# Meeting a greasy, arginine-rich surface with two helices

The target is a probable zinc-binding domain-containing protein from Alteromonadaceae, and the binder is an 88-residue minibinder. The chosen site poses a mixed problem. An exposed tryptophan and a methionine invite greasy contact, but arginines crowd around them, and nearby stretches of backbone offer hydrogen bonds. A binder has to cover the greasy part without leaving the charges unanswered. All structures and binding outcomes here are computed, not measured in an experiment.

Target sequence: MEYVNHPKYGNVPLASDEEHSLEEITNAHWRYSSLQFFPQTAIKADTSLQNFRMCPRRIYVDIEETCSVCSRLFIFFAREQQYWFEHLKFYVDSHCRECFECRQVSKRTKSMQANYQRLRETADRTPVQDAELEDIALALYQLGIIKDEKLLRAGK

Starting binder sequence: SLDELVRELARELRKHVSEYLPGELEEIARFLLRQALGGEEADAVDIEVAVRRPKDAPPPDAPAASVSIPLPRPGAEGKVLHIRVRRR

Computed backbone of the complex, before any changes:
């Protein structure tokens, strides 16, 4: 079984030095009963640091998932969940559906779309800004996000 | 049935949160009911759900609500599932 690599956490389940029963894990978060996870990776959460609407996530555990973009298997690591929910304060009900590689592509794509829009709305662009706009437009065209070839040219 | 209770609780929770998919609210409701009903037999079960406001959201206009749902058991109904939803 091969998982998409995460540059920080690797590509295999990360066993913890904590012992948590299967019952404790399935009672820790509402989504776990419908997921495949690695019980020996479980770590206790600090729920006082979490952002949640109704229920905290009391235990993090490495979750096996299929990437919604590339269909490869990946692991949503317990340590990544800890970073997401305790440091970044994402709502604990959030779920990771894309592997690291596809998440990075999505992040770059969204950044390109934002920069494209910003440059399109810029009055009196410099030649450097026009070149940047054309580069981003071509990249977005190759991704299928922009379909009109006339948009590949700066000049507006 | 348990499925009927799940749908009733999910319907009530929907009145207080809007960001969840219908299937997600049913999973949350099942989770809450399993914890409230698991491990003990009782004539009545009270479920209190605290719904926190999103960070930096304006205060809610409505107070917490409570709902009583009869337990789906044949024969001797006088038992209810009390559901209280509290905003914080």

In the starting model, helix 1 of the binder lays L13 and V17 against the target's M54, while E19 forms a salt bridge with R53. Helix 2 brings E24, E27, I28 and F31 to the target's W30. Between the helices, Y20 reaches M54 and D93.

## The turn between the helices

The first mutant combines S18D, at the end of helix 1, Y20F, in the loop that follows, and P60E, in a later loop. It is expected to be a stronger binder than the starting design, and it becomes the incumbent. Y20 touches M54 and D93 and hydrogen-bonds to D93. F20 gives up that bond but touches W30 and R53 as well as M54 and D93. Binder residue H16 also gains R53 and M54, while V17, V49 and V51 lose M54. Neither D18 nor E60 makes a steady contact. The broader reach of the greasier ring may outweigh the lost hydrogen bond, though the three substitutions are not separated.

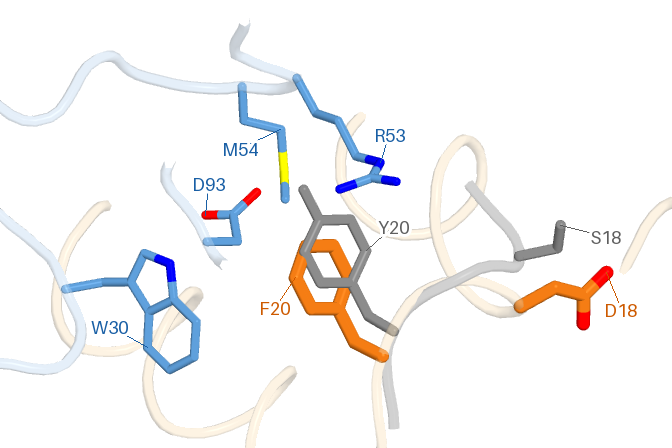
Close-up of Y20F and S18D, with the old side chains in gray, the new ones in orange and target residues W30, R53, M54 and D93 in blue. Each close-up shows one of several predicted models, with close polar atoms joined by dashes; the discussion ignores those that don't recur across predictions.

## The target-facing side of helix 2

The next mutant carries E24Y + I28R + F31Y, all on helix 2. It is expected to be a far weaker binder, so the incumbent stays. There, E24 covers W30 and forms salt bridges with R31 and R97, I28 sits against W30 and M54, and F31 touches N27, H29, W30 and C55. The mutant's placement is too uncertain to read new contacts. One likely problem is charge: a glutamate facing arginines is gone, and an arginine replaces a greasy isoleucine. F31Y cannot be judged in this company.

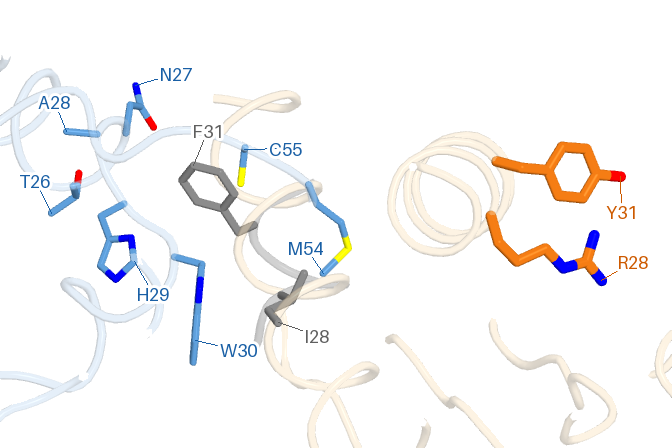
Close-up of F31Y and I28R, laid onto the earlier design's pose, near target residues N27, H29, W30, M54 and C55.

E24K + R34A changes helix 2 at two places. This mutant, too, is expected to be a much weaker binder than the incumbent, which is kept. K24 would put a positive charge where E24 pairs with R31 and R97, so repulsion is a reasonable inference. R34 has only a slight contact with N27 to lose. The model gives no dependable pose, and the effect of R34A alone remains unknown.

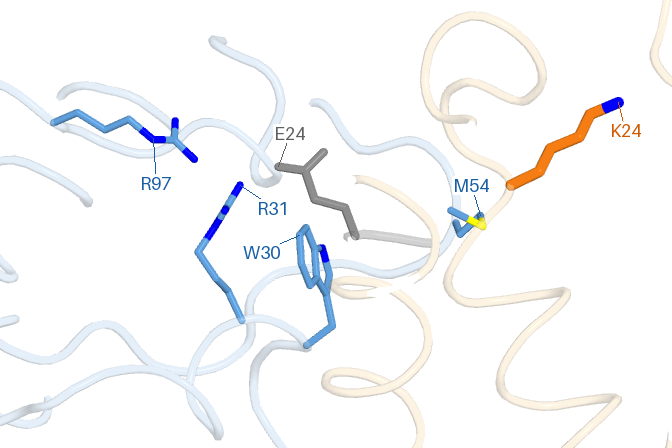
Close-up of E24K, laid onto the earlier design's pose, with target residues W30, R31, M54 and R97.

L13M + F31N touches both helices. The mutant is expected to be a far weaker binder, and the incumbent holds. The binder shifts to a different pose, in which the side chain of N31 hydrogen-bonds to the backbone of L88 and K89 and rests against K89. The contacts of F31 with N27, H29, W30 and C55 are gone, and M13 has no steady partner where L13 met M54. Asparagine is small and polar, so it probably cannot stand in for the phenylalanine ring, but L13M may contribute.

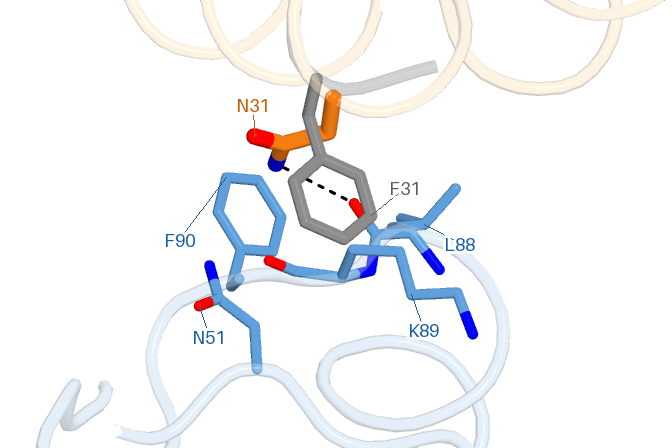
Close-up of F31N, with the old binder laid onto the new pose, near target residues N51, L88, K89 and F90.

E19T + E24L + Q35H pairs a helix 1 substitution with two on helix 2. It is expected to be a markedly weaker binder, leaving the incumbent in place. E19 touches R53 and forms a salt bridge with it, E24 pairs with R31 and R97, and Q35 only grazes N27. No trustworthy pose shows what replaces these contacts. Removing two negative charges that face arginines is the likeliest cost, although the shares cannot be divided.

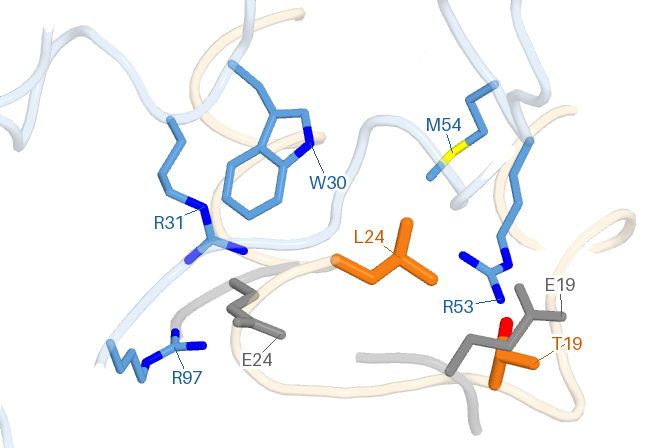
Close-up of E24L and E19T, laid onto the earlier design's pose, with target residues W30, R31, R53, M54 and R97.

## Where the turn meets helix 2

D18S + F20Y + E27D restores two starting residues and shortens an acid on helix 2. The mutant is expected to be a weaker binder, and the incumbent stands. Y20 regains its hydrogen bond to D93 and keeps W30 and M54, but loses R53. D27 still lies against W30, without the hydrogen bond that E27 makes to S34; aspartate's shorter side chain may explain that loss. Elsewhere, L13 loses M54, H16 loses both R53 and M54, and I69 gains M54. Position 18 has no steady contact either way. Which substitution costs most is unclear.

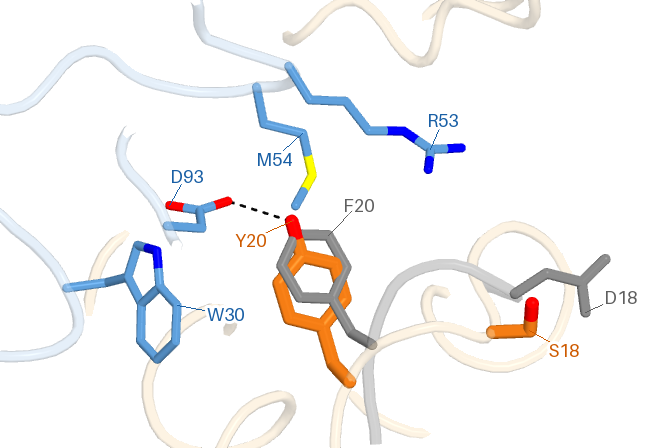
Close-up of F20Y and D18S, with target residues W30, R53, M54 and D93.

E19L + F20V + E27W replaces two acids and the loop's ring. It is expected to be a far weaker binder than the incumbent, which remains. The contacts at stake are E19 with R53, F20 with W30, R53, M54 and D93, and E27 with W30 and S34. The new arrangement cannot be read with confidence. Valine is smaller than phenylalanine and has no ring, so it probably covers less of this surface, but all three substitutions could matter.

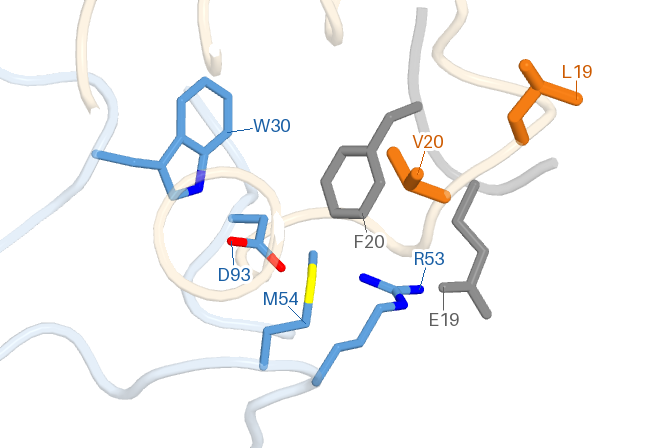
Close-up of F20V and E19L, laid onto the earlier design's pose, with target residues W30, R53, M54 and D93.

I28W + F31H alters two neighbours on helix 2. Again the mutant is expected to be a far weaker binder, and nothing is carried forward. I28 fits against W30 and M54, and F31 against N27, H29, W30 and C55. With no reliable pose, the cause stays open; tryptophan's much greater bulk at position 28 is one plausible difficulty.

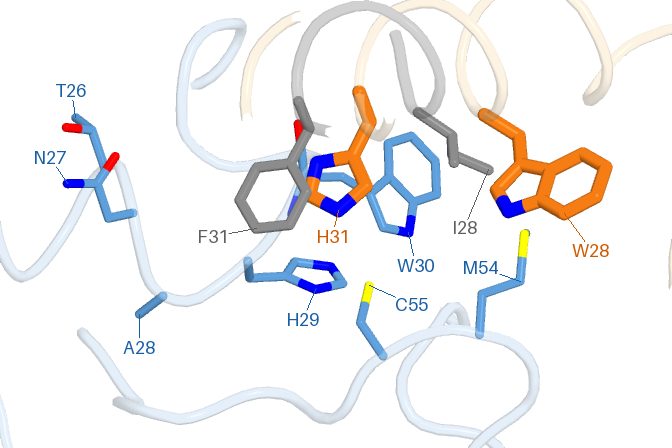
Close-up of F31H and I28W, laid onto the earlier design's pose, near target residues N27, H29, W30, M54 and C55.

F20L + F31L swaps both aromatic rings for leucine. This mutant is expected to be a much weaker binder, and the incumbent survives. F20 and F31 both touch W30, from the loop and from helix 2. Leucine is greasy too, so the loss suggests that greasiness without a ring is not enough, though the model settles on no clear pose and does not say which position matters more.

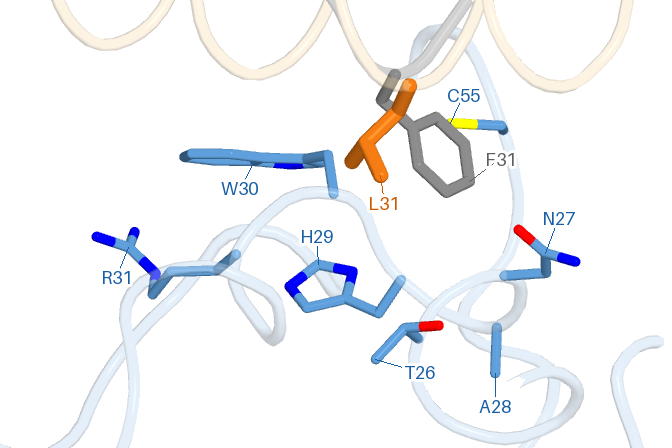
Close-up of F31L, laid onto the earlier design's pose, with target residues N27, H29, W30, R31 and C55.

## The acidic positions

E19K + E24S + E27N changes three glutamates at once. It is expected to be a weaker binder, so the incumbent is retained. K19 still rests against R53 despite their like charges. S24 and N27 both stay on W30, but S24 loses the salt bridges with R31 and R97, and N27 loses the hydrogen bond to S34. L32 gains C55, while L13 loses M54 and F20 loses R53. The missing negative charge at position 24 is a likely contributor, not a proven sole cause.

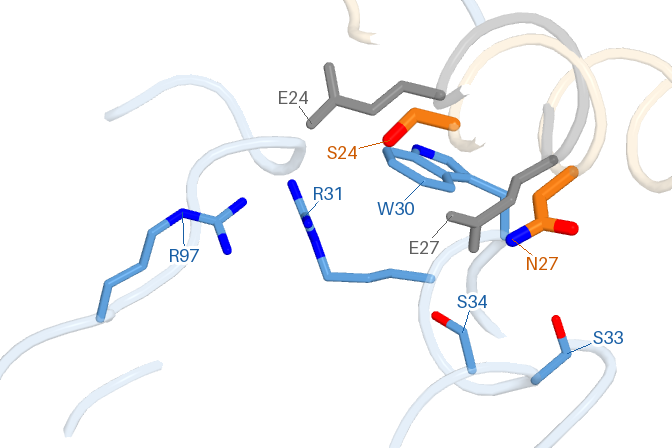
Close-up of E27N and E24S, with target residues W30, R31, S33, S34 and R97.

## Position 31 and its surroundings

F20H + F31M revisits the loop and helix 2. The mutant is expected to be a far weaker binder, and the incumbent is unchanged. F31's contacts with N27, H29, W30 and C55 are again at risk, as are those of F20, and no firm pose emerges. Methionine is greasy but has no ring, which may be the shortfall at position 31; the more polar H20 could also contribute.

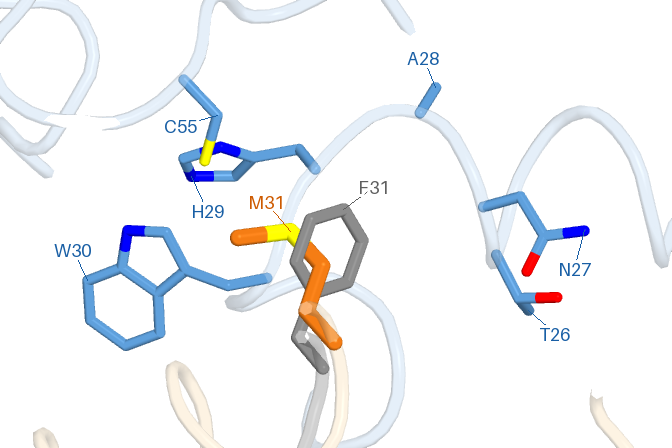
Close-up of F31M, laid onto the earlier design's pose, with target residues N27, H29, W30 and C55.

F31I + R34I puts two isoleucines on helix 2. It is expected to be a far weaker binder, and the incumbent keeps its place. R34 makes only a faint contact with N27, whereas F31 touches four target residues. The pose is unresolved, but the loss of the aromatic ring is a reasonable suspect.

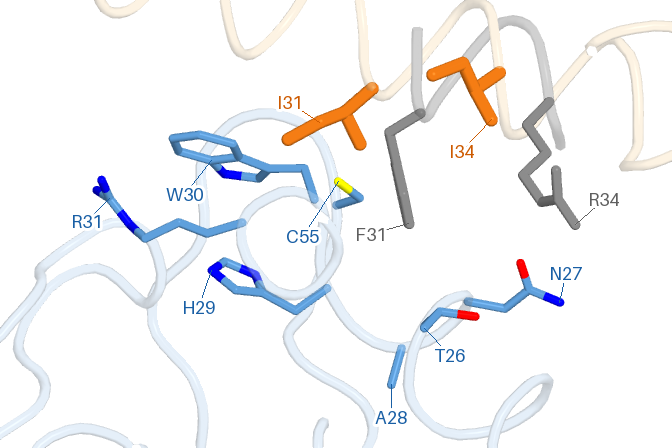
Close-up of F31I and R34I, laid onto the earlier design's pose, with target residues N27, H29, W30, R31 and C55.

E19D + F31S shortens an acid on helix 1 and removes the ring on helix 2. The result is expected to be a far weaker binder than the incumbent, which stays. D19 keeps the negative charge that E19 offers R53, while S31 is small and polar. Losing the ring's greasy surface is therefore the likelier cost, but without a confident model that remains an inference.

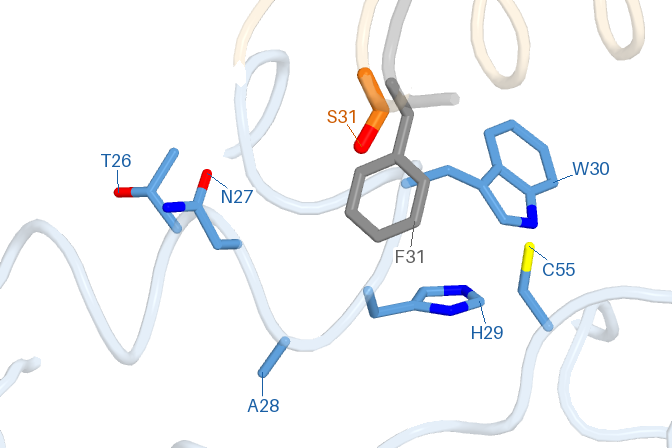
Close-up of F31S, with target residues N27, H29, W30 and C55.

E19K + F31Y joins a charge reversal on helix 1 to a hydroxyl-bearing ring on helix 2. This mutant is expected to be a stronger binder and becomes the new incumbent. Y31 keeps the contacts of F31 with N27, H29, W30 and C55, and its side chain adds hydrogen bonds to the backbone of N27 and to R58. L32 also gains C55. K19 gives up the salt bridge and sits near the like-charged R53, so the contacts do not explain any benefit from E19K. The added bonds of Y31 are the more natural explanation, though the pair is not separated.

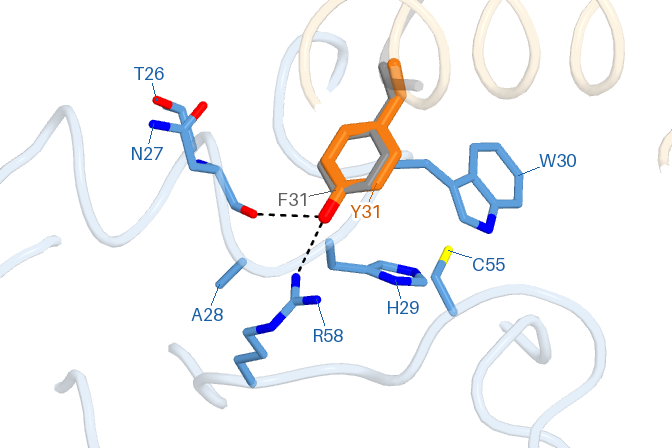
Close-up of F31Y, with target residues N27, H29, W30, C55 and R58.

H16S + F20V + Y31G trims side chains in helix 1, the loop and helix 2. It is expected to be a far weaker binder, and the incumbent is not replaced. H16 touches R53 and M54, F20 covers W30, R53, M54 and D93, and Y31 holds N27, H29, W30, C55 and R58. Glycine has no side chain to make Y31's contacts, a probable part of the loss, but the pose is unclear and all three changes remove bulk.

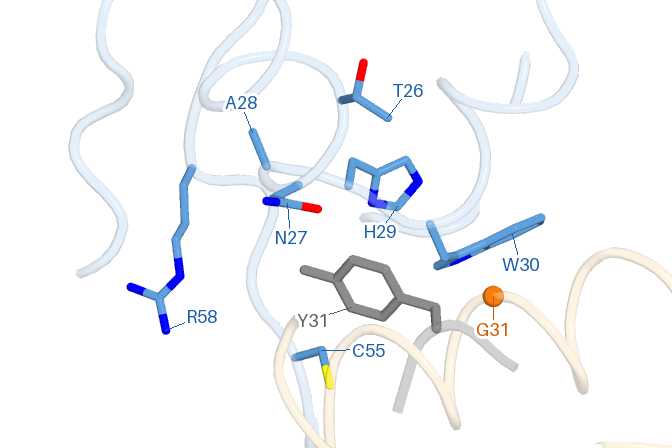
Close-up of Y31G, with target residues N27, H29, W30, C55 and R58.

## The assembled interface

The best design overall is the E19K + F31Y mutant, which also carries S18D, Y20F and P60E. It is expected to be a far stronger binder than the starting design.

Final binder sequence: SLDELVRELARELRKHVDKFLPGELEEIARYLLRQALGGEEADAVDIEVAVRRPKDAPPEDAPAASVSIPLPRPGAEGKVLHIRVRRR

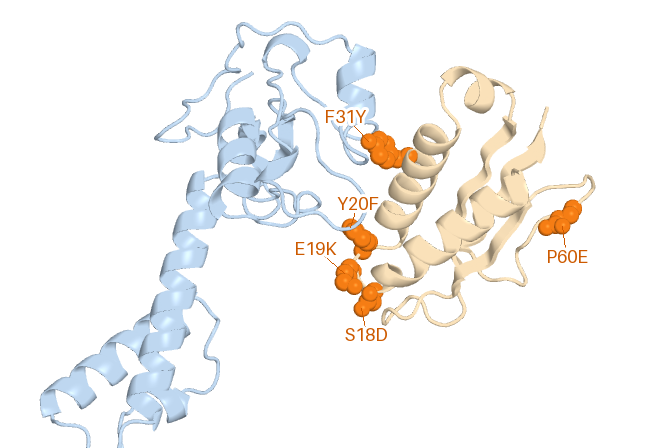
The whole final complex, with the target in pale blue, the binder in pale orange and the side chains that differ from the start shown as orange spheres.

## What this target wants from a binder

The predictions favor an aromatic side chain at position 31, facing N27, H29, W30 and C55, and tyrosine looks best when paired with E19K. Asparagine, leucine, methionine, isoleucine, serine and glycine all appear there only in far weaker predicted binders, as does the more polar histidine. At position 20, phenylalanine is favored over tyrosine, and valine, leucine and histidine fare poorly in their combinations.

Glutamate is favored at position 24, where it answers R31 and R97, and at position 27, where it meets W30 and S34. Isoleucine at position 28 suits W30 and M54 better than the arginine or tryptophan tried. Position 19 is less settled: lysine occurs in both a stronger and a weaker predicted binder, so its charge near R53 offers no simple rule.

The predictions advise against removing the ring at position 31 or the negative charge at position 24. Every mutant combines substitutions, however, so these are patterns across combinations, not isolated effects.